Side-chain edits in a minibinder against a lipoyl-binding domain-containing protein

The target was a lipoyl-binding domain-containing protein from Nitzschia inconspicua.

Target sequence: MATSTVAKRCFRMICPSRHVWIEMISKSSTHRWVQIGLTERGIEDIGDVSSIQSFIHPGQCITRGQEIVKIHFEGHAITAADELYHTVWETFEGQLAVVSPVSGTVLEQQNEIESDLQEEEEIDSDTVLAALMITGDEWKQTCRETQLVNEQQYQILIQNMTRGKFAEQ

Starting binder sequence: RRRRRRRRSSRDRRREFYALIRRILEALRENNISSAAELLRELISLAKESDDEGSRDLYLIAYKLLRFLLEQYLDDDDDDDDDQ

Here is the predicted structure of the unmutated complex.
Amino acid sequence: MATSTVAKRCFRMICPSRHVWIEMISKSSTHRWVQIGLTERGIEDIGDVSSIQSFIHPGQCITRGQEIVKIHFEGHAITAADELYHTVWETFEGQLAVVSPVSGTVLEQQNEIESDLQEEEEIDSDTVLAALMITGDEWKQTCRETQLVNEQQYQILIQNMTRGKFAEQ
Amino acid sequence: RRRRRRRRSSRDRRREFYALIRRILEALRENNISSAAELLRELISLAKESDDEGSRDLYLIAYKLLRFLLEQYLDDDDDDDDDQ
């Protein structure tokens, strides 16, 4: 049975532990053009982005699990509050390493971002952090081996992870 | 050889490469094969001019885009040749 819907841009697979999606944009007989970004939950986890550092450039060959982008962010947490004065909170800094779920050749990277030097760039779940050219075999292998799930499965996993993460904080 | 080029030509050239790659990908997304082919020729020409250590990655990506383009073109060429 031939169900050739893959030529549509249309389905997104997700690495749920990293909140990273990968989406096939187009294919040929031997290769796939894919894009990588953060899910909406991944965006919610990083707060205010202070900078984005890219470790890749077009033409570079990368391997599965290689860090491609590091996002530096700032968050705010309420520390032990003094109830007499009400506003005790502190800023903390964090970083998120985004890794590629696939091996391939880099086609595009997120523009090298000096957030202080350019317009405030907001990232969202549609922001492409990297685009790659990968083989069809790599696509199939990644879908099996990196525990990629579809969107529906991801939503179930997030719900369970959210309960656990609040308990661990 | 003429090594005394402009000091920043390597960065300017890299920026041009990135812009060309983006335009090629946009043309491919729109299934505009002729535009993608013209942009790819421009990319290859720019890579030839840079003829230094950084140009190997540029040639690699140019060849991969070229193959992808040719494979897309062959798929599009599948209709109507016998009847039209």
């Amino acid at each position: 049975m031939a169900t050739s819907t893959v030529a549509k841009r249309c389905f997104r697979m997700i690495c749920p532990s990293r909140h990273v999606w990968i989406e096939m944009i187009s294919k040929s007989s031997t290769h796939r053009w894919v894009q990588i970004g953060l899910t909406e939950r991944g965006i919610e986890d990083i707060g205010d982005v202070s900078s984005i550092q890219s470790f890749i450039h077009p033409g570079q060959c990368i391997t599965r699990g290689q860090e491609i982008v590091k996002i530096h962010f700032e968050g705010h947490a309420i520390t032990a509050a003094d109830e007499l004065y009400h506003t005790v909170w502190e800023t903390f800094e964090g970083q998120l390493a985004v890794v590629s779920p696939v091996s391939g050749t880099v086609l595009e990277q997120q523009n090298e971002i000096e957030s202080d030097l350019q317009e405030e760039e907001e990232i969202d779940s549609d922001t492409v952090l990297a685009a790659l050219m990968i083989t069809g075999d790599e696509w199939k292998q990644t879908c099996r081996e990196t525990q990629l799930v579809n969107e529906q499965q991801y939503q179930i996993l997030i719900q369970n992870m959210t309960r656990g993460k609040f308990a661990e904080q | 050889r003429r090594r005394r080029r402009r000091r920043r030509s390597s960065r300017d050239r890299r920026r041009e490469f990135y812009a060309l790659i983006r335009r090629i990908l946009e043309a491919l997304r729109e299934n505009n094969i002729s535009s993608a082919a013209e942009l790819l020729r421009e990319l290859i020409s720019l890579a030839k001019e840079s003829d230094d250590e950084g140009s190997r990655d540029l040639y690699l990506i140019a060849y991969k885009l070229l193959r992808f383009l040719l494979e897309q073109y062959l798929d599009d060429d599948d209709d109507d040749d016998d009847d039209q």

All structures and changes in binding described here were predicted by computation, and none was measured.

(1) The first candidate carried F17W in binder helix 1, where the phenylalanine had no steady contact with the target. It was superior by the score and became the template, the design on which further edits were made. The tryptophan found no lasting partner either, but binder L60 now rested against target T105. The larger ring may have acted indirectly, by adjusting how the helices sat.

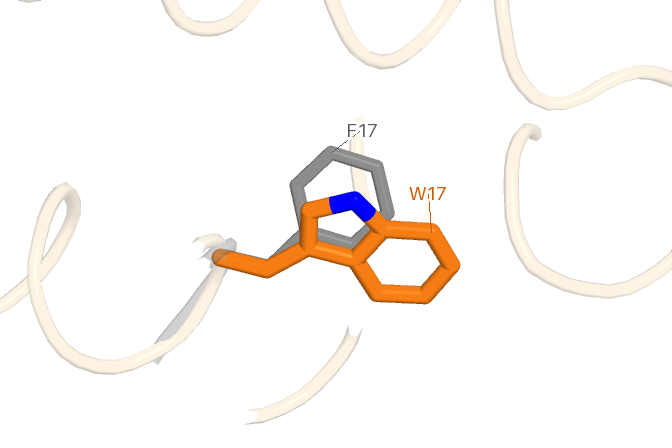
F17W, with the old side chain in gray and the new one in orange; target residues, blue in close-ups, are too distant to be drawn here. In every panel, a dashed line is a polar contact in that particular model; the description keeps to bonds found in a majority of the models.

(2) The edit I21V shortened a helix 1 side chain that grazed target P58 and L107. The modelled interface deteriorated, and the template was kept. Valine retained only the faint contact with L107, which suggests that the missing methyl group had helped this position reach the target's nonpolar surface.

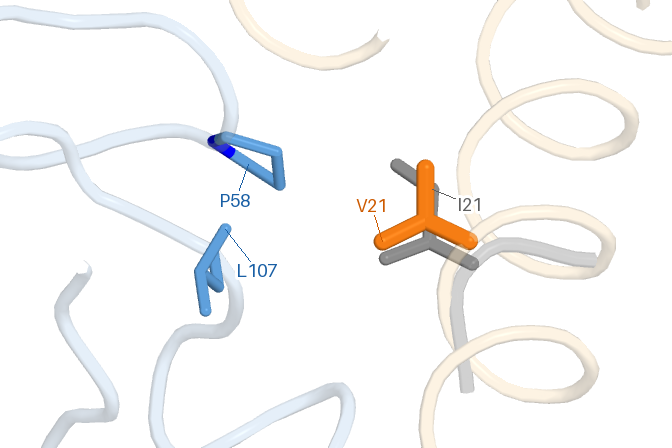
Binder edit I21V beside target P58 and L107.

(3) Helix 3 received I61V, Q72V and D77Q together. Binder I61 had lain against target P58 and G59, Q72 had hydrogen-bonded to target S26 and the backbone of K27, and D77 had formed a salt bridge with target K8. The candidate was a better predicted binder, and all three edits were carried forward. V61 still met target P58, V72 leaned on target S28, and Q77 had no steady partner. The lost polar bonds may have been worth little, as is common where water competes for them, but no single edit could be credited.

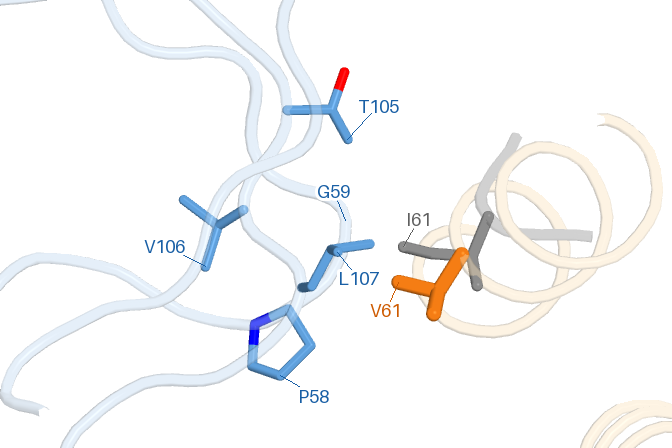
Binder edit I61V with target P58, G59, T105, V106 and L107.

(4) This candidate combined L25A in helix 1 with G54R in helix 3. The leucine had nestled against target W33, L107 and E108, while the glycine had no regular contact. The calculation strongly disfavored the pair, and neither edit was kept. No reliable binding arrangement emerged. Loss of the leucine's nonpolar bulk was a plausible cause, although the arginine could also have contributed.

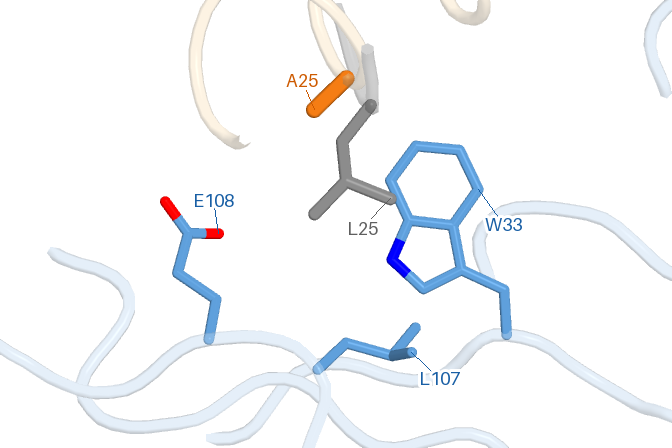
Binder edit L25A, laid onto the template's pose, with target W33, L107 and E108.

(5) The edits G54R, L58Y and D75E all lay in helix 3. Of the old residues, only D75 reached the target, brushing its S29. The candidate was inferior by the score and was set aside. R54 met target H57, Y58 met target P58, and E75 lay along target S28 and S29, hydrogen-bonding to the latter. The binder also shifted: its Y18 gained target E108 and Q109, its I21 moved from target P58 to W33, and its L25 lost target L107 and E108. The new contacts apparently did not repay the cost of this rearrangement.

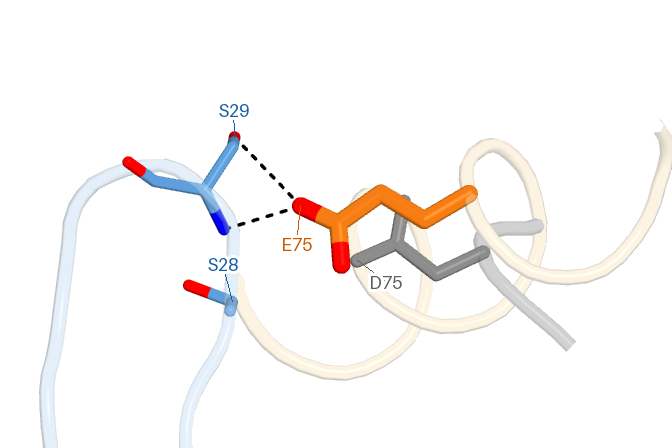
Binder edit D75E next to target S28 and S29.

(6) R15A and I21V in helix 1 were joined by Q77A in helix 3. In the template, I21 rested on target P58, and the other two residues had no steady partners. The result was a far poorer predicted binder, and the template stood. The candidate could not be placed on the target with confidence. I21V had already been unfavorable alone, but the contacts did not explain the greater loss here.

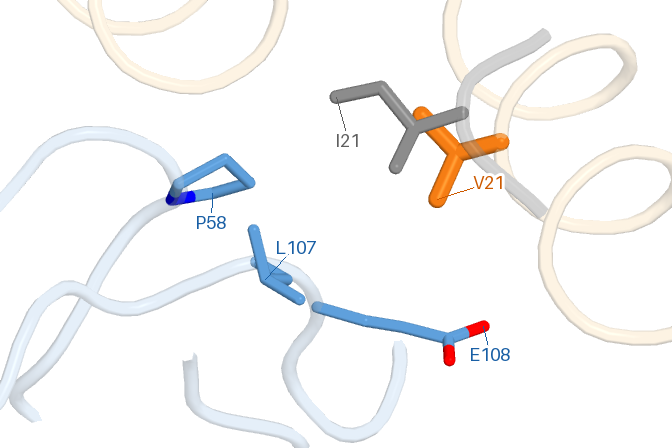
Binder edit I21V, laid onto the template's pose, with target P58, L107 and E108.

(7) Two binder tyrosines became arginines through Y18R and Y63R. Y18, in helix 1, had lain against target P58, whereas Y63, in helix 3, had no persistent target contact. The candidate was far inferior by the score and was dropped. Its position on the target was uncertain. Removing an aromatic partner of P58 without supplying another may have mattered, as may a disturbance of helix 3.

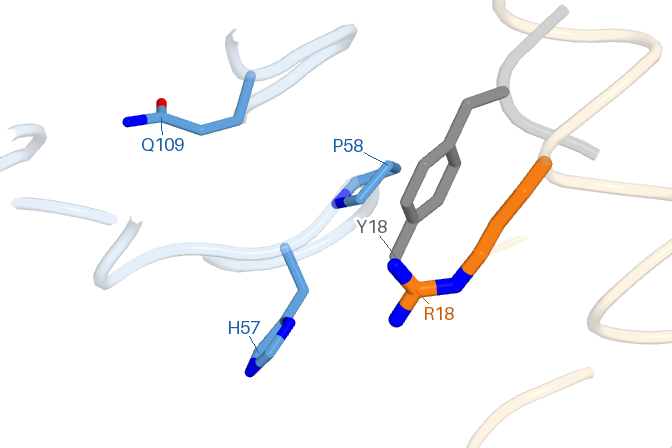
Binder edit Y18R with target H57, P58 and Q109.

(8) The next edits were R29K in helix 1 and E71L in helix 3. The arginine had touched target I25 and W33 and hydrogen-bonded to Q35; the glutamate had hydrogen-bonded to target S28 and T30. Together the edits were expected to hurt binding badly, and they were discarded. No dependable complex was predicted. Leucine cannot accept hydrogen bonds from the loop's hydroxyl groups, a likely liability, though the lysine's share was unknown.

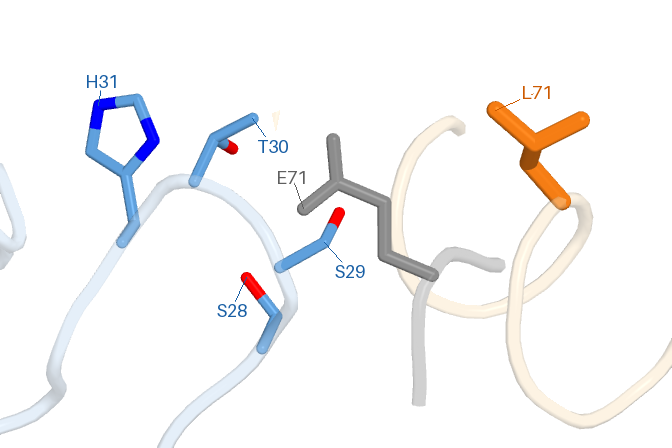
Binder edit E71L, laid onto the template's pose, with target S28, S29, T30 and H31.

(9) This candidate carried R22L in helix 1, N31E in a loop and D76A in helix 3. Only R22 had engaged the target steadily, through a salt bridge to its E108 and a hydrogen bond to its N111. The combination was heavily disfavored, leaving the template unchanged. The model settled on no clear binding mode. Losing the arginine's polar links may have been costly in this setting, but the other edits could not be excluded.

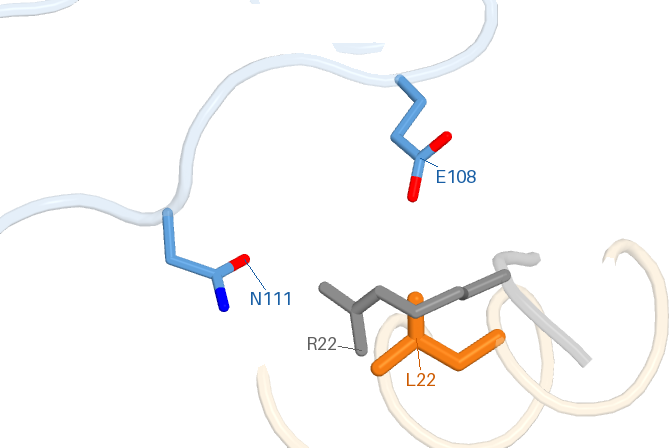
Binder edit R22L, laid onto the template's pose, with target E108 and N111.

(10) L25A was then made alone, trimming the helix 1 leucine that lay against target W33, L107 and E108. The candidate was a much poorer predicted binder and was not retained. It lacked a reliable placement, showing that this edit could by itself account for candidate 4. The template, as it then sat, probably depended on the leucine to cover the nonpolar face of the target's strands.

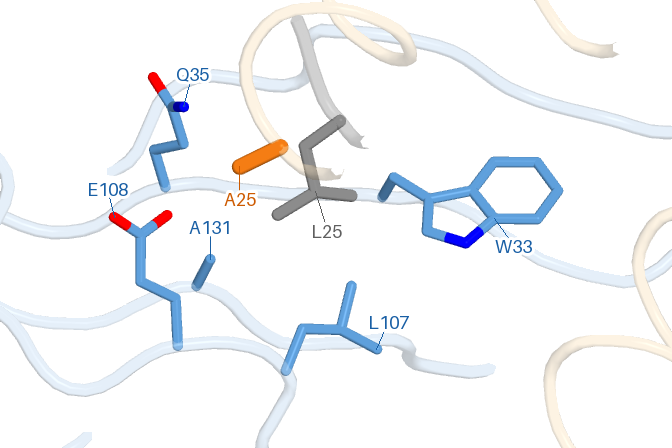
Binder edit L25A with target W33, Q35, L107, E108 and A131.

(11) R11E reversed a helix 1 charge that had paired with target E112, and E71D shortened the helix 3 side chain bonded to target S28 and T30. The calculation disfavored the candidate, so the template remained. E11 had no steady partner, and D71 only skimmed the two hydroxyl-bearing residues. Both edits could have contributed, since glutamate would be repelled by the acidic target loop and aspartate seemed too short to preserve the hydrogen bonds.

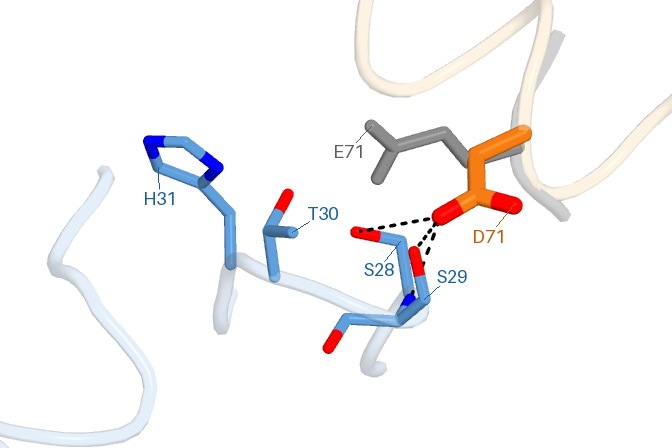
Binder edit E71D with target S28, S29, T30 and H31.

(12) Y18R in helix 1 was paired with L58Y in helix 3. The old tyrosine had rested on target P58, and the leucine had no lasting contact. The modelled interface improved, and this candidate became the template. Binder Y58 now covered target P58, while R18 lay against target E108 and hydrogen-bonded to Q110. The binder shifted, bringing its W17 onto target P58 and into a hydrogen bond with the backbone of target L107. As in candidate 5, binder I21 traded target P58 for W33, and binder L25 left target L107 and E108. Each edit had earlier appeared in a disfavored combination, so they may have been complementary, with the new tyrosine taking over the proline and freeing position 18 for polar contacts.

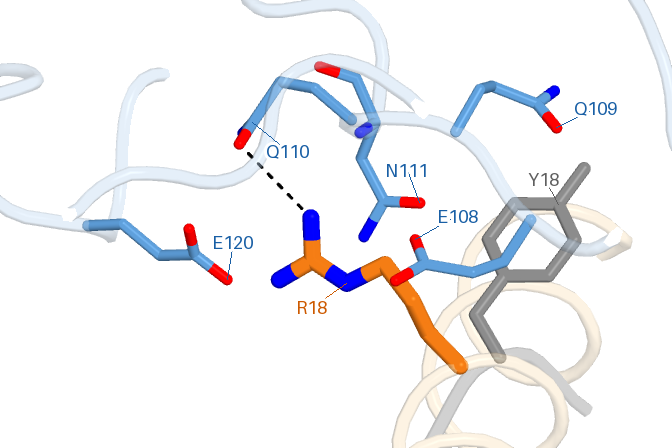
Binder edit Y18R, with the old binder laid onto the new pose, near target E108, Q109, Q110, N111 and E120.

(13) Helix 1 received R22K, L25Q and L28H. Binder R22 had formed a salt bridge with target E108, L25 had touched target I25 and W33, and L28 had also met that tryptophan. By the score the candidate was far inferior, and it was abandoned. No trustworthy arrangement was found. Placing two polar side chains against the tryptophan's ring probably carried a cost in shed water, although the edits were not separated.

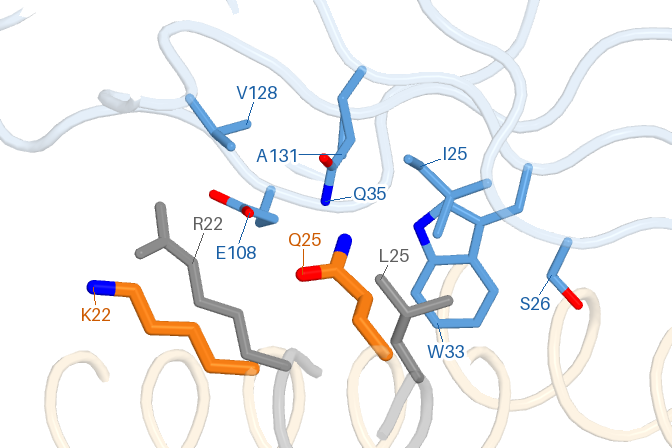
Binder edits L25Q and R22K, laid onto the template's pose, with target residues including I25, W33, E108 and V128.

(14) This candidate combined R14E and R18Y in helix 1 with L65G in helix 3. R14 had grazed target Q109 and N111, R18 had engaged target E108 and Q110, and L65 had sat against target W33 and L107. The edits were expected to hurt severely, and none was adopted. The binder had no well-defined position. Glycine removes nonpolar contact and tends to weaken helices, making L65G a reasonable suspect, but the loss of both arginines near an acidic stretch of the target offered another explanation.

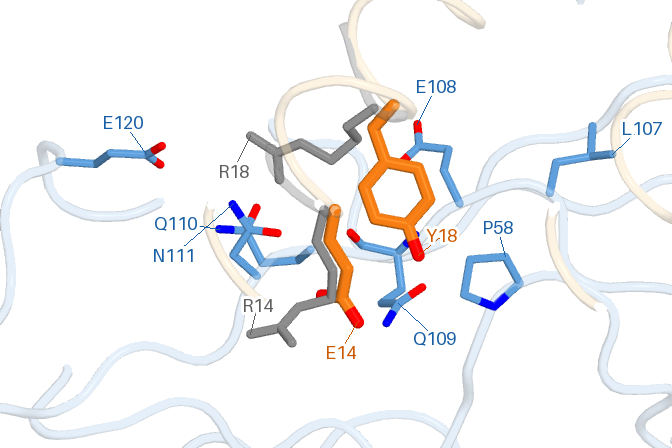
Binder edits R18Y and R14E, laid onto the template's pose, with target residues including E108, Q109, Q110 and N111.

(15) R22L and L25A in helix 1 came with L65I in helix 3. R22 had paired with target E108, L25 had touched target I25 and W33, and L65 had met target W33 and L107. The calculation favored this candidate, which became the template. L22 rested on target V128, A25 still reached target W33, and I65 kept its predecessor's partners. Binder R18 took over the salt bridge to target E108 and bonded to the backbone of target V128, while binder D57 lost target H57. This handover may explain why R22L was now tolerated. Alanine at 25 perhaps sufficed because, since the shift, binder I21 helped cover the tryptophan. The source of the gain was not isolated.

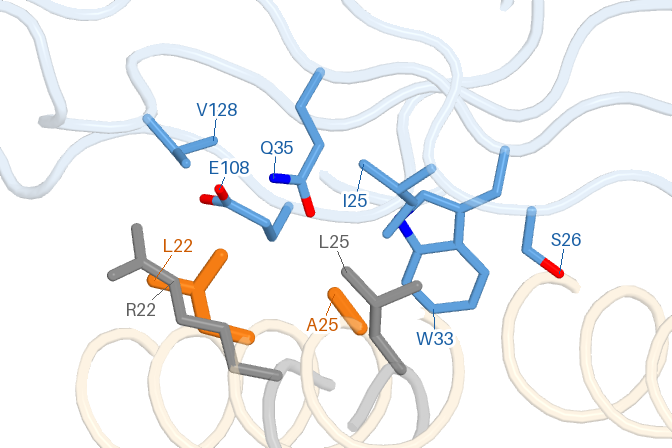
Binder edits L25A and R22L with target I25, S26, W33, Q35, E108 and V128.

(16) The single edit R18L replaced the helix 1 arginine that formed a salt bridge with target E108 and hydrogen bonds with target Q110 and the V128 backbone. A far poorer predicted binder resulted, and the arginine stayed. The complex could no longer be modelled with confidence. Leucine supplies neither charge nor side-chain hydrogen bonds, and with binder R22 already gone, this polar anchor had probably become essential.

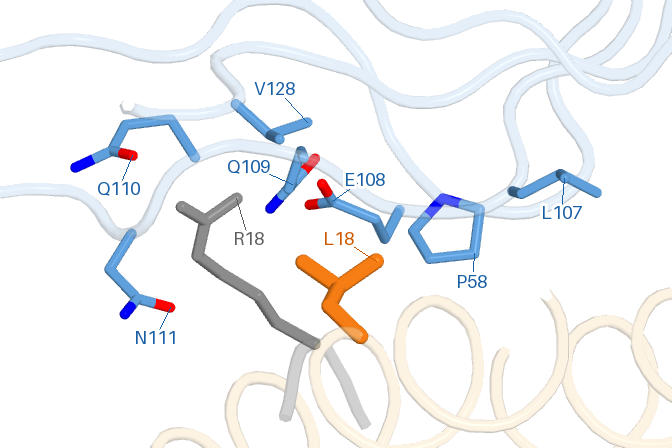
Binder edit R18L, laid onto the template's pose, with target residues including E108, Q110 and V128.

(17) R15K and I24V altered helix 1 residues that lay against target N111 and W33, respectively. The candidate was about level by the score, and the template was kept. K15 only brushed target N111 and E119, while V24 maintained contact with target W33. The arginine's contact was probably peripheral, and a smaller branched side chain seemed adequate at position 24.

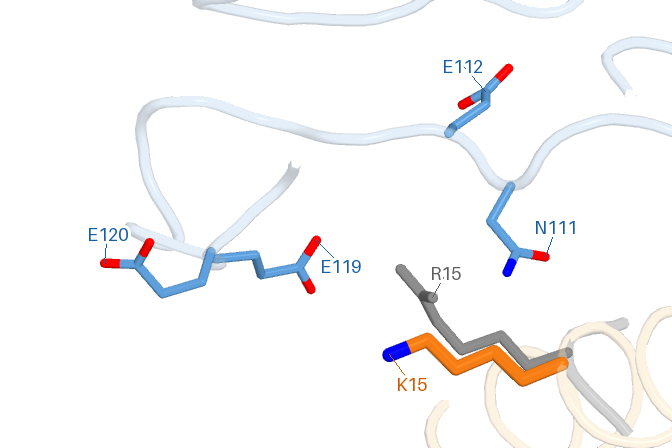
Binder edit R15K with target N111, E112, E119 and E120.

The best design overall was candidate 15, a far better predicted binder than the starting design, with a confidently modelled interface. It carried F17W, Y18R, R22L, L25A, L58Y, I61V, L65I, Q72V and D77Q.

Final binder sequence: RRRRRRRRSSRDRRREWRALILRIAEALRENNISSAAELLRELISLAKESDDEGSRDYYLVAYKILRFLLEVYLDDQDDDDDDQ

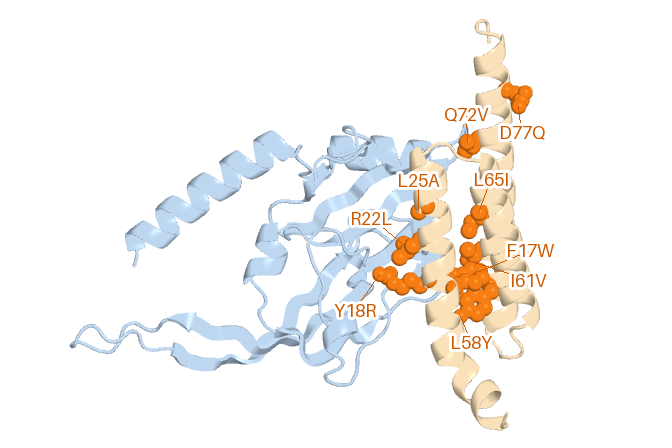
The final complex, with the target in pale blue, the binder in pale orange and side chains that differ from the start as orange spheres.

The predictions favored a nonpolar center with polar anchors on either side. Binder I21, I24, A25, L28, I65 and F68 surrounded target W33, with I21, V61 and I65 also covering target L107. Target P58 was met by the aromatic rings of binder W17 and Y58, together with V61, and target V128 by binder L22. On one side, the preferred anchor was arginine at binder position 18, reaching target E108, Q110 and the V128 backbone. On the other, it appeared to be glutamate at binder position 71, long enough to bond with the target loop from S28 to T30.

The calculation disfavored leucine in place of that arginine and, where tested, valine at binder position 21. Combinations that put polar residues or glycine against target W33, or that shortened or removed the acid at binder position 71, also fared poorly. The size needed at binder position 25 depended on its surroundings: alanine was strongly disfavored before the binder shifted, yet belonged to the best design afterward, alongside L22 and I65.